# Mutating a minibinder against a BrnT family toxin

The surface this binder covers on its target, a bacterial BrnT family toxin, spans several beta strands, a neighboring helix and nearby loops. It offers hydrophobic side chains, exposed backbone groups and a number of acidic residues. The binder, 66 residues long, lays two helices across it.

Target sequence: MQFEWDEAKNLENVRKHEIDFADVPEIFEGPMLIELDERFNYGEDRWFGIGLLGNGVAVVVWIERQNDVIRIISARRANRHERQRLKQYLSY

Starting binder sequence: NNLSSAEKRRIILLKMRSNIQHQVGMLQRYVREASRDGDAEALAEHQGFYEVAKRTLKRIEEKLAQ

In silico complex, binder last:
């Protein structure tokens, strides 16, 4: 699995959300709620995922690039509702 | 491992499909339960997520067919 990101965006993400994109690939190794972001229709699919990162729950936004490259756009900790959604998924 | 880019992409898409198939099954069950219980708020919420999950699965299947 190949991951890329804009390093300036990563530094801002670390500042704002305390999540380094370098750690985000772990989310893709576990269970994850996935949704296509239907508001995004600019020729590349954008995805929304809720999954496990470290000891908590995170939300990741990514786009799928050519040749099996996932471009990480943002990552933050899940809010209460998003954690509940993942909890229901894991309990099923 | 020295898998081609196409092989790596397919592995990711298959994993995503497995995750979303699980989501669809879960949401279908919750929709049926909310309907049986007359829980209008739960029904509306689960139905909304169920419809998004089905469209998400369709998109992944389209990519796998390419």
């Amino acid at each position: 699995m190949q991951f890329e990101w804009d390093e300036a965006k990563n530094l801002e993400n670390v500042r704002k959300h305390e999540i380094d994109f370098a750690d985000v690939p772990e989310i893709f190794e576990g269970p994850m709620l996935i949704e296509l972001d239907e508001r995004f229709n600019y020729g590349e699919d954008r995805w929304f995922g809720i999954g496990l990162l470290g000891n908590g729950v995170a939300v990741v936004v990514w786009i799928e690039r050519q040749n099996d490259v996932i471009r990480i756009i943002s990552a933050r900790r899940a809010n209460r509702h998003e954690r509940q959604r993942l909890k229901q998924y894991l309990s099923y | 491992n020295n898998l081609s880019s196409a092989e790596k992409r397919r592995i990711i898409l298959l994993k995503m499909r497995s995750n979303i198939q699980h989501q669809v099954g879960m949401l279908q069950r919750y929709v049926r339960e909310a309907s049986r219980d007359g829980d209008a708020e739960a029904l509306a919420e689960h139905q909304g997520f169920y419809e998004v999950a089905k469209r998400t699965l369709k998109r992944i299947e389209e990519k796998l067919a390419q």

All structures and changes in binding described here are computed, and none is measured. Each step mutates the baseline, meaning the best design so far, and is compared with it. Mutations are always in the binder, and residues of the target are labeled as such.

1. V52Y enlarges a valine on helix 2 that rests against target E35. When it is introduced into the starting design, predicted binding declines. The variant has no reliable modelled placement, so its contacts are unknown, but a tyrosine ring may be too bulky this close to the target strand. V52 stays.

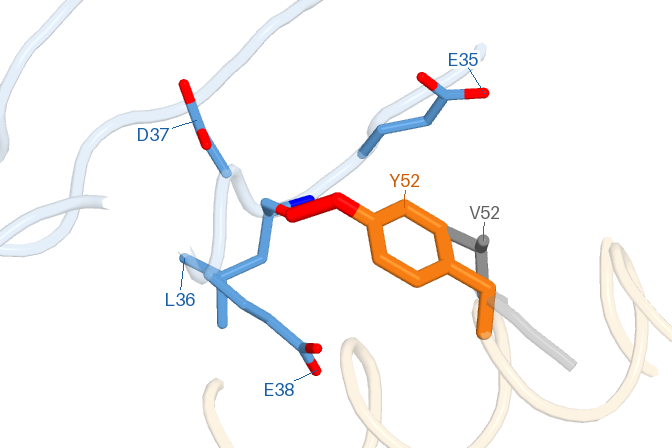
V52Y beside target E35, L36, D37 and E38, with the old side chain in gray, the new one in orange and target residues in blue. Dashes in these pictures mark polar contacts in a single prediction; the text goes by what most predictions agree on, which may be fewer bonds.

2. S5K/T56F changes a helix 1 serine that grazes target D68 and a helix 2 threonine that nestles among target I34, E35, L36 and W47, hydrogen bonding to the L36 backbone. Under this pair, predicted affinity drops sharply, and both are discarded. No dependable complex emerges. Phenylalanine cannot make that bond and may crowd the site, although S5K could share the blame.

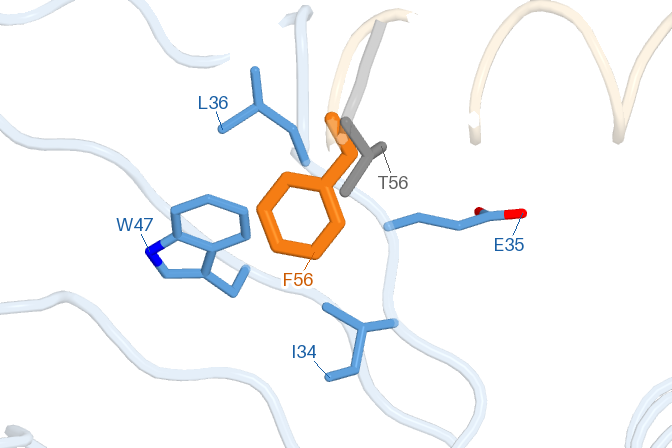
T56F, laid onto the earlier design's pose, with target I34, E35, L36 and W47.

3. H22N/F49H alters H22 on helix 1, which touches target Y89 and Y92, and F49 on helix 2, which touches target H81 and R85. If these mutations were made, binding would be expected to improve, so the variant becomes the baseline. N22 retains only target Y89, and H49 only target R85. These contacts do not explain the gain, and neither mutation can be credited alone.

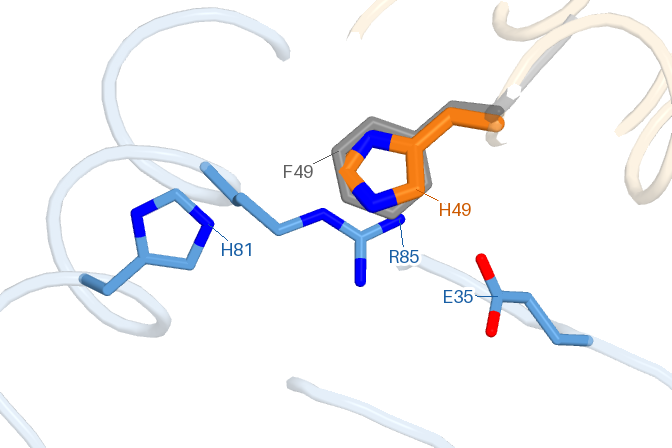
F49H with target E35, H81 and R85.

4. Q23F replaces a helix 1 glutamine that lies against target L33 and Y89 and hydrogen bonds to the backbone of target I34. With Q23F, the binder is predicted to rank far below the baseline, so Q23 stays. The variant cannot be placed with confidence. A likely cost is the backbone bond, which a phenyl ring cannot supply.

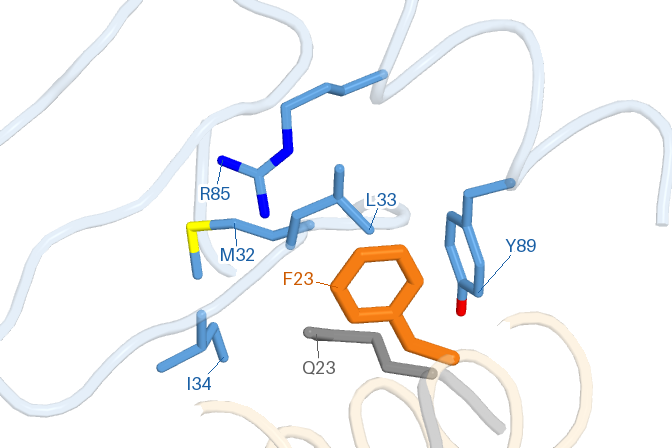
Q23F with target L33, I34 and Y89.

5. Q23M puts a flexible side chain of similar size in place of the same glutamine, between target L33, I34 and Y89. When it enters the baseline, computed binding weakens, and it is dropped. Methionine still touches target L33 and Y89 but loses the bond to target I34, suggesting that filling the space is no substitute for the amide.

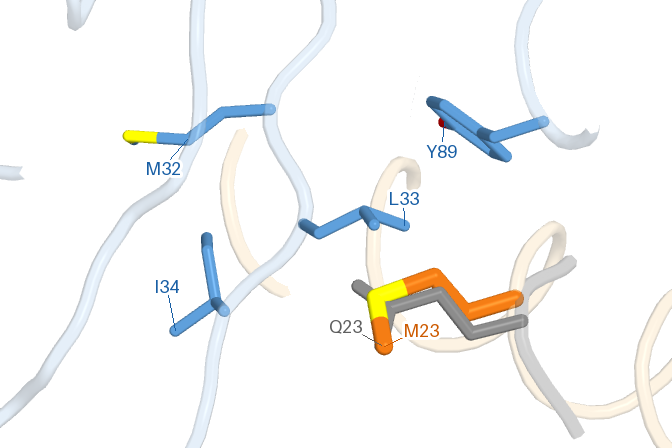
Q23M with target M32, L33, I34 and Y89.

6. M26R brings a charge to a helix 1 position that leans on target Y89 and Y92. Under M26R, predicted affinity holds steady, and the baseline stands. Arginine touches target Y89 and hydrogen bonds to its backbone and to target S91. Binder N19 gains contacts with target G30, P31 and M32, while binder N19, N22 and Q23 lose contacts with target Y89. The gains and losses plausibly cancel.

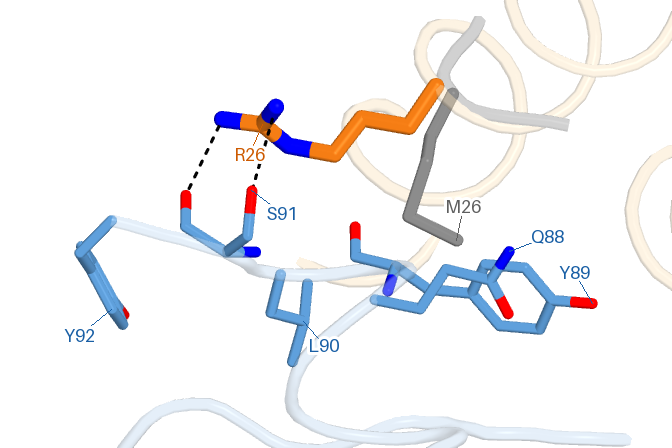
M26R with target Y89, S91 and Y92.

7. M26F swaps the same methionine, next to target Y89 and Y92, for an aromatic ring. If it were made, modelled binding would probably be much the same, so M26 remains. Phenylalanine keeps both tyrosines and also reaches target Q88, apparently doing about the same job as methionine.

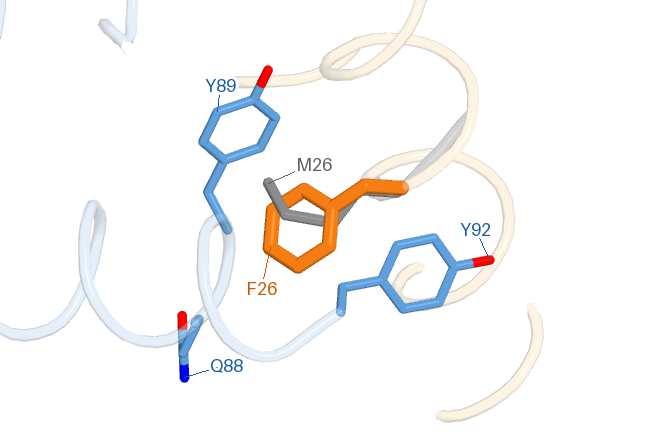
M26F with target Q88, Y89 and Y92.

8. H49Y changes the helix 2 histidine that lies against target R85. With H49Y, the binder is predicted to rank above the baseline, and the mutation is carried forward. Tyrosine keeps that contact and adds a hydrogen bond to target H81. Its longer reach and terminal hydroxyl may let it engage both residues of the target helix at once.

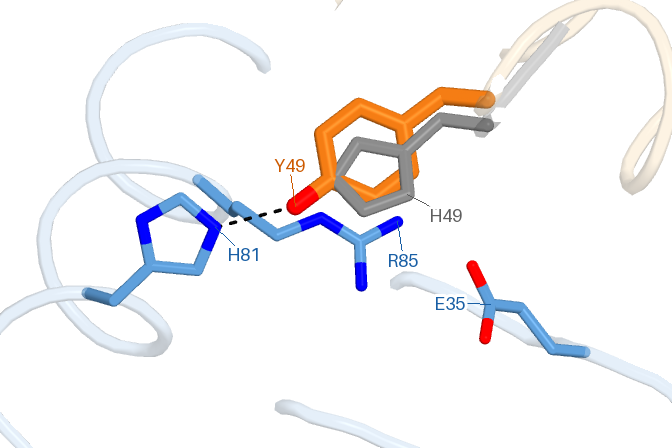
H49Y with target E35, H81 and R85.

9. Y49D/K63Y removes that tyrosine from target H81 and R85, along with a helix 2 lysine that touches target W47 and forms salt bridges with target D45 and E64. When the pair is introduced, predicted binding falls steeply, and neither is kept. There is no trustworthy structure to inspect. Losing the ring, losing the salt bridges or making the binder more negative against an acidic surface could each contribute.

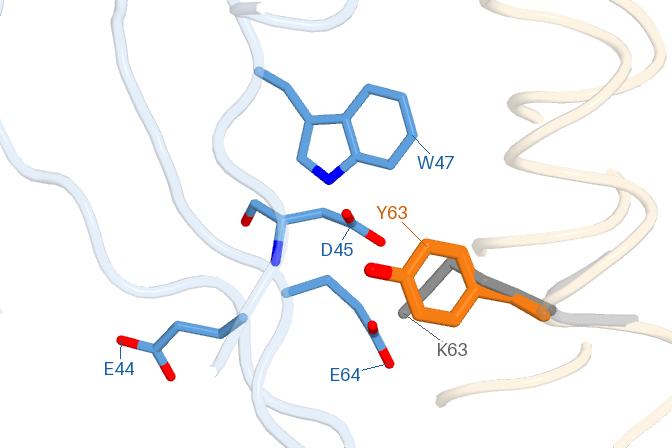
K63Y, laid onto the earlier design's pose, with target D45, W47 and E64.

10. I12V/Y49Q shortens a helix 1 isoleucine touching target M1 and D68, and replaces the tyrosine at target H81 and R85. Under these mutations, computed affinity goes down, leaving the baseline in place. V12 keeps only target M1, while Q49 loses the hydrogen bond and just brushes target R85. Binder R9 picks up target N67, but binder N19 and Y30 lose bonds to target Y89 and Q88, respectively. Thinner contact at either mutated site may be responsible.

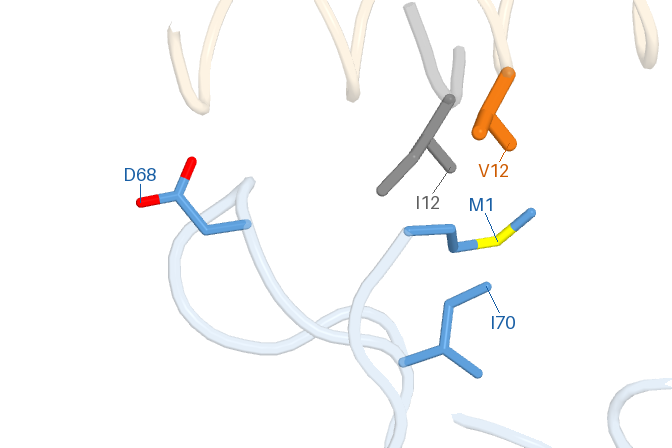
I12V with target M1, D68 and I70.

11. M26I/H46S changes the methionine against target Y89 and Y92 and a helix 2 histidine that scarcely reaches target Q88. If both were made, binding would be expected to suffer badly, so they are set aside. I26 still touches both tyrosines, and S46 makes no lasting contact with the target. The contacts do not account for so large a loss.

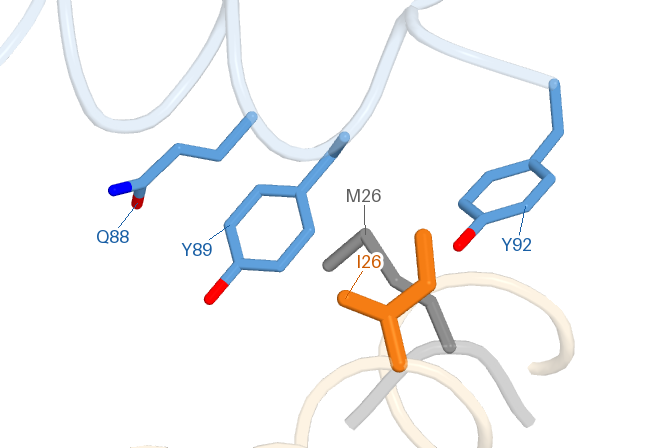
M26I with target Q88, Y89 and Y92.

12. Q23W/M26K replaces the glutamine bonded to the target I34 backbone and the methionine beside target Y89 and Y92. With this pair, the binder is computed to rank below the baseline, which stays. W23 meets target L33, Q88 and Y89 but lacks the backbone bond. K26 bonds to the backbone of target Y89 and S91, and binder H46 to target Q88, while binder N19, N22 and T56 lose contacts. The new bonds seem not to repay what is lost.

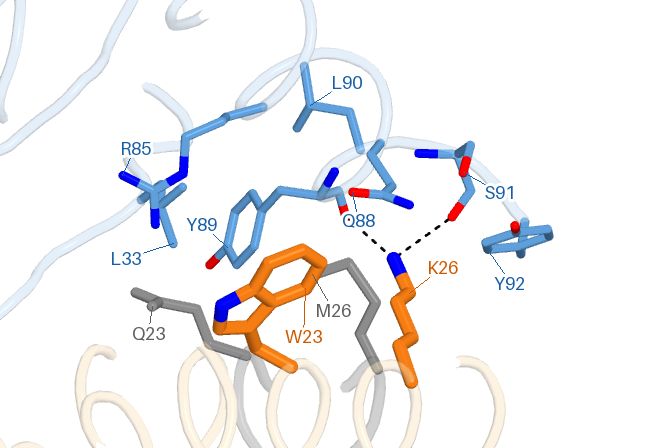
Q23W/M26K with target L33, Q88, Y89, S91 and Y92.

13. R29Y/Y49N exchanges a helix 1 arginine that skims target Y92 and the tyrosine engaging target H81 and R85. When the two are introduced, predicted binding holds steady, and the baseline is retained. Y29 settles against target Y92, whereas N49 only grazes target E35 and R85. A gain at one site may offset a loss at the other, though the pair cannot establish this.

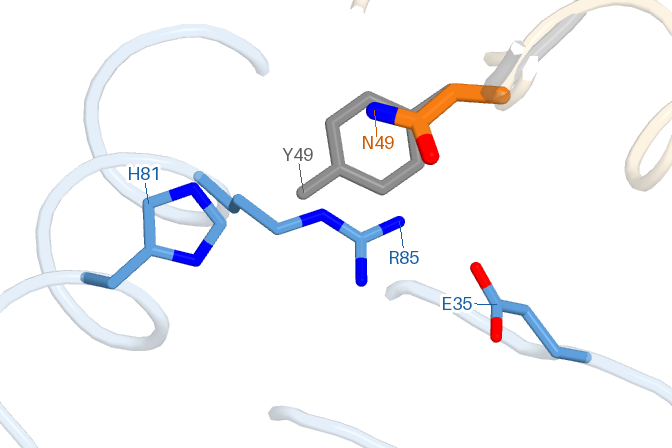
Y49N with target E35, H81 and R85.

14. Q23L/T56N changes the glutamine and threonine that hydrogen bond to the backbone of target I34 and L36, respectively. Under this combination, predicted affinity plunges, and both are rejected. The binder's position is uncertain. Leucine cannot form the glutamine's bond, and asparagine, although polar, may have the wrong shape to stand in for threonine.

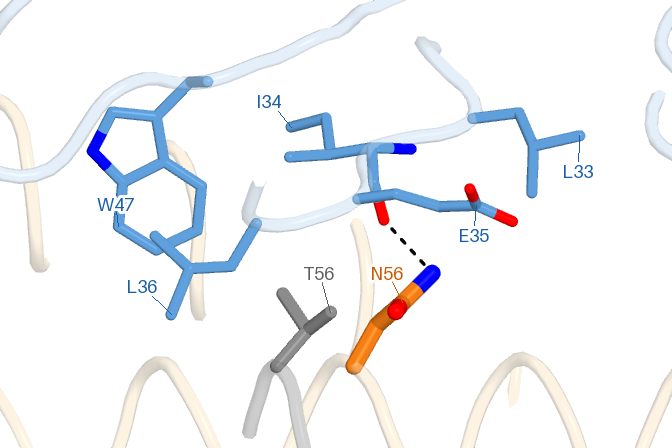
T56N with target I34, E35, L36 and W47.

15. Q23M returns, now in the baseline carrying Y49, where Q23 touches target L33, I34 and Y89 and bonds to the I34 backbone. If it were made here, binding would be predicted to weaken greatly, so Q23 stays. Methionine keeps target L33 and Y89 but loses target I34 altogether. That probably explains the decline, which new contacts between binder R9 and target N67 do not rescue.

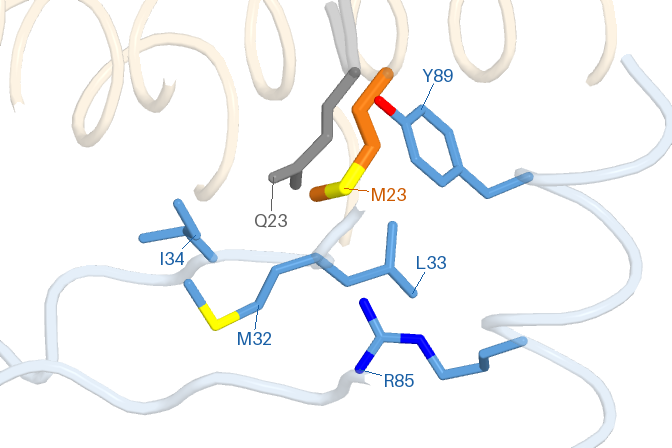
Q23M with target L33, I34, R85 and Y89.

16. Q23F is also repeated in this baseline, replacing the amide held against target L33, I34 and Y89. With Q23F, the binder again ranks far below the baseline in the prediction, and the mutation is dropped. No convincing bound arrangement is found. Since flexible and aromatic replacements both fare poorly, the missing backbone bond is the simplest shared explanation.

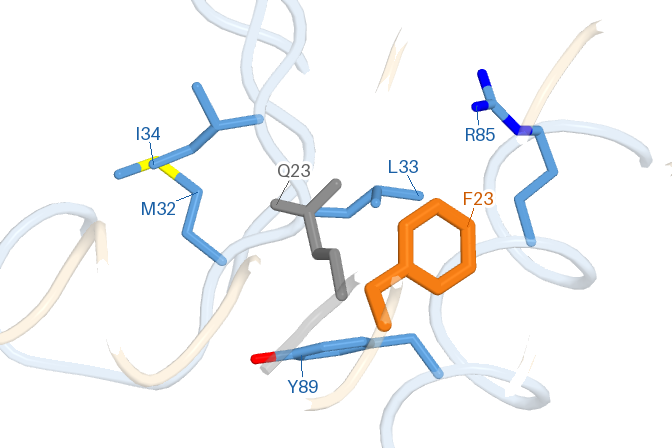
Q23F with target L33, I34, R85 and Y89.

17. I12Y enlarges the helix 1 isoleucine that touches target M1 and D68. When it is introduced, predicted binding improves greatly, and the variant becomes the baseline. Tyrosine lies against target M1, E64 and I70 and hydrogen bonds to target W62 and E64. Binder R9 loses its salt bridge to target E64 and meets target N67, while target Q88 gains contact with binder M26 and loses a bond from binder Y30. The ring probably fills space that isoleucine leaves open, delivering its hydroxyl to polar partners.

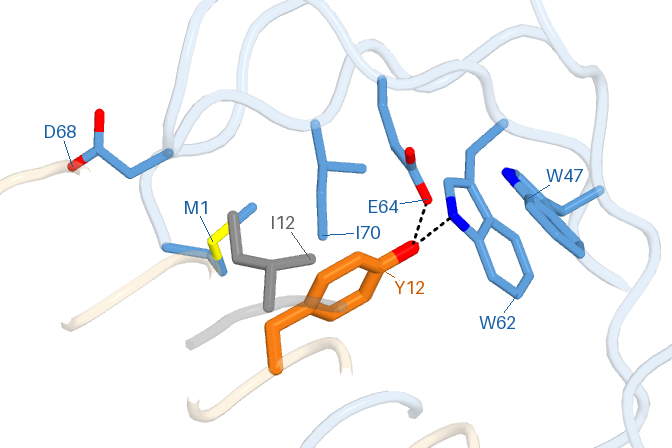
I12Y with target M1, W62, E64 and I70.

18. I20V/N22H, both on helix 1, trims an isoleucine touching target I34 and restores histidine where asparagine touches target Y89. Under this pair, predicted affinity goes up, and both are carried forward. V20 still meets target I34, while H22 touches target Y89 and Y92 and bonds to the Y89 backbone. Those added contacts may help, but histidine's share is unclear, especially as the pair that removes it in step 3 is also favored.

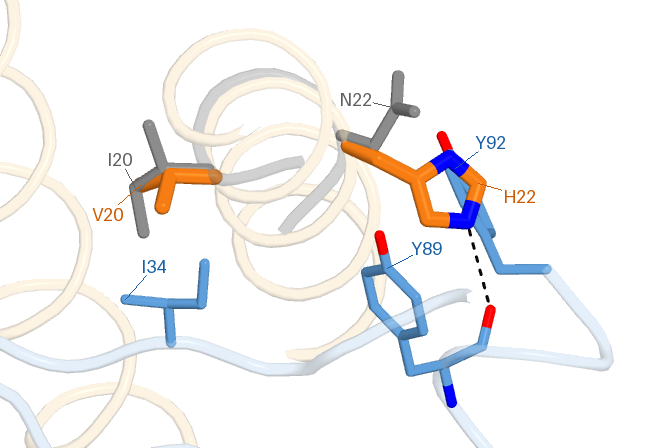
I20V/N22H with target I34, Y89 and Y92.

19. H22K replaces that histidine at target Y89 and Y92. If it were made, binding would be expected to stay about the same, so H22 remains. Lysine reproduces the backbone bond and touches both tyrosines, although binder R29 loses contact with target Y92. Either side chain seems able to serve as the hydrogen bond donor here.

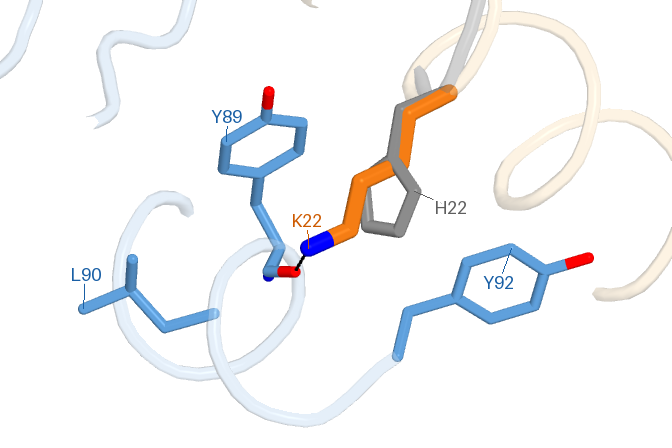
H22K with target Y89, L90 and Y92.

The best design overall is the one from step 18. It differs from the start by I12Y/I20V/F49Y, is predicted to bind far better, and has a confidently modelled interface.

Final binder sequence: NNLSSAEKRRIYLLKMRSNVQHQVGMLQRYVREASRDGDAEALAEHQGYYEVAKRTLKRIEEKLAQ

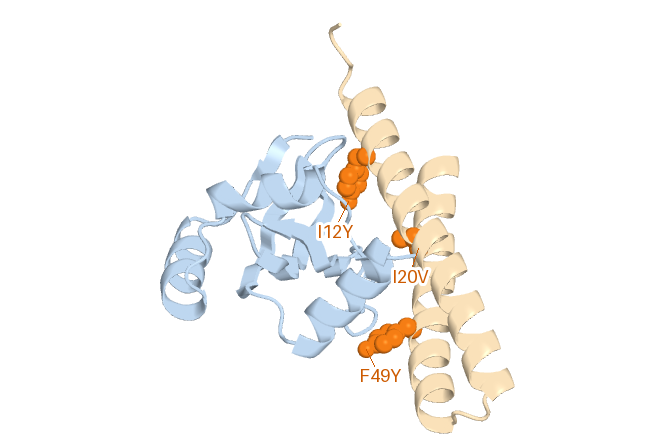
The whole final complex, with the target in pale blue, the binder in pale orange and the side chains of I12Y/I20V/F49Y as orange spheres.

The predictions favor a binder that hydrogen bonds to the backbone of the target strand running from L33 to L36. Binder Q23 and T56 provide those bonds, while binder M16, V20 and I60 supply hydrophobic contact around target I34 and W47. On helix 2, positive side chains at 55, 59 and 63 pair with target E38, D45 and E64, although no step tests one of them alone.

Around this center, the predictions favor tyrosine where a ring can both pack and hydrogen bond. The clearest case is binder position 12, which reaches target W62 and E64, followed by position 49 at target H81 and R85. Near target Y89 and Y92 there is more freedom: histidine and lysine fare alike at binder position 22, as do methionine, phenylalanine and arginine at 26. Extra contacts there do not necessarily raise predicted affinity.

The main things to avoid are a hydrophobic replacement for binder Q23, even one of similar size, and a residue as bulky as tyrosine at 52. The pairs that replace T56, along with Y49D/K63Y and M26I/H46S, are also strongly disfavored, though their cost cannot be assigned to a single mutation.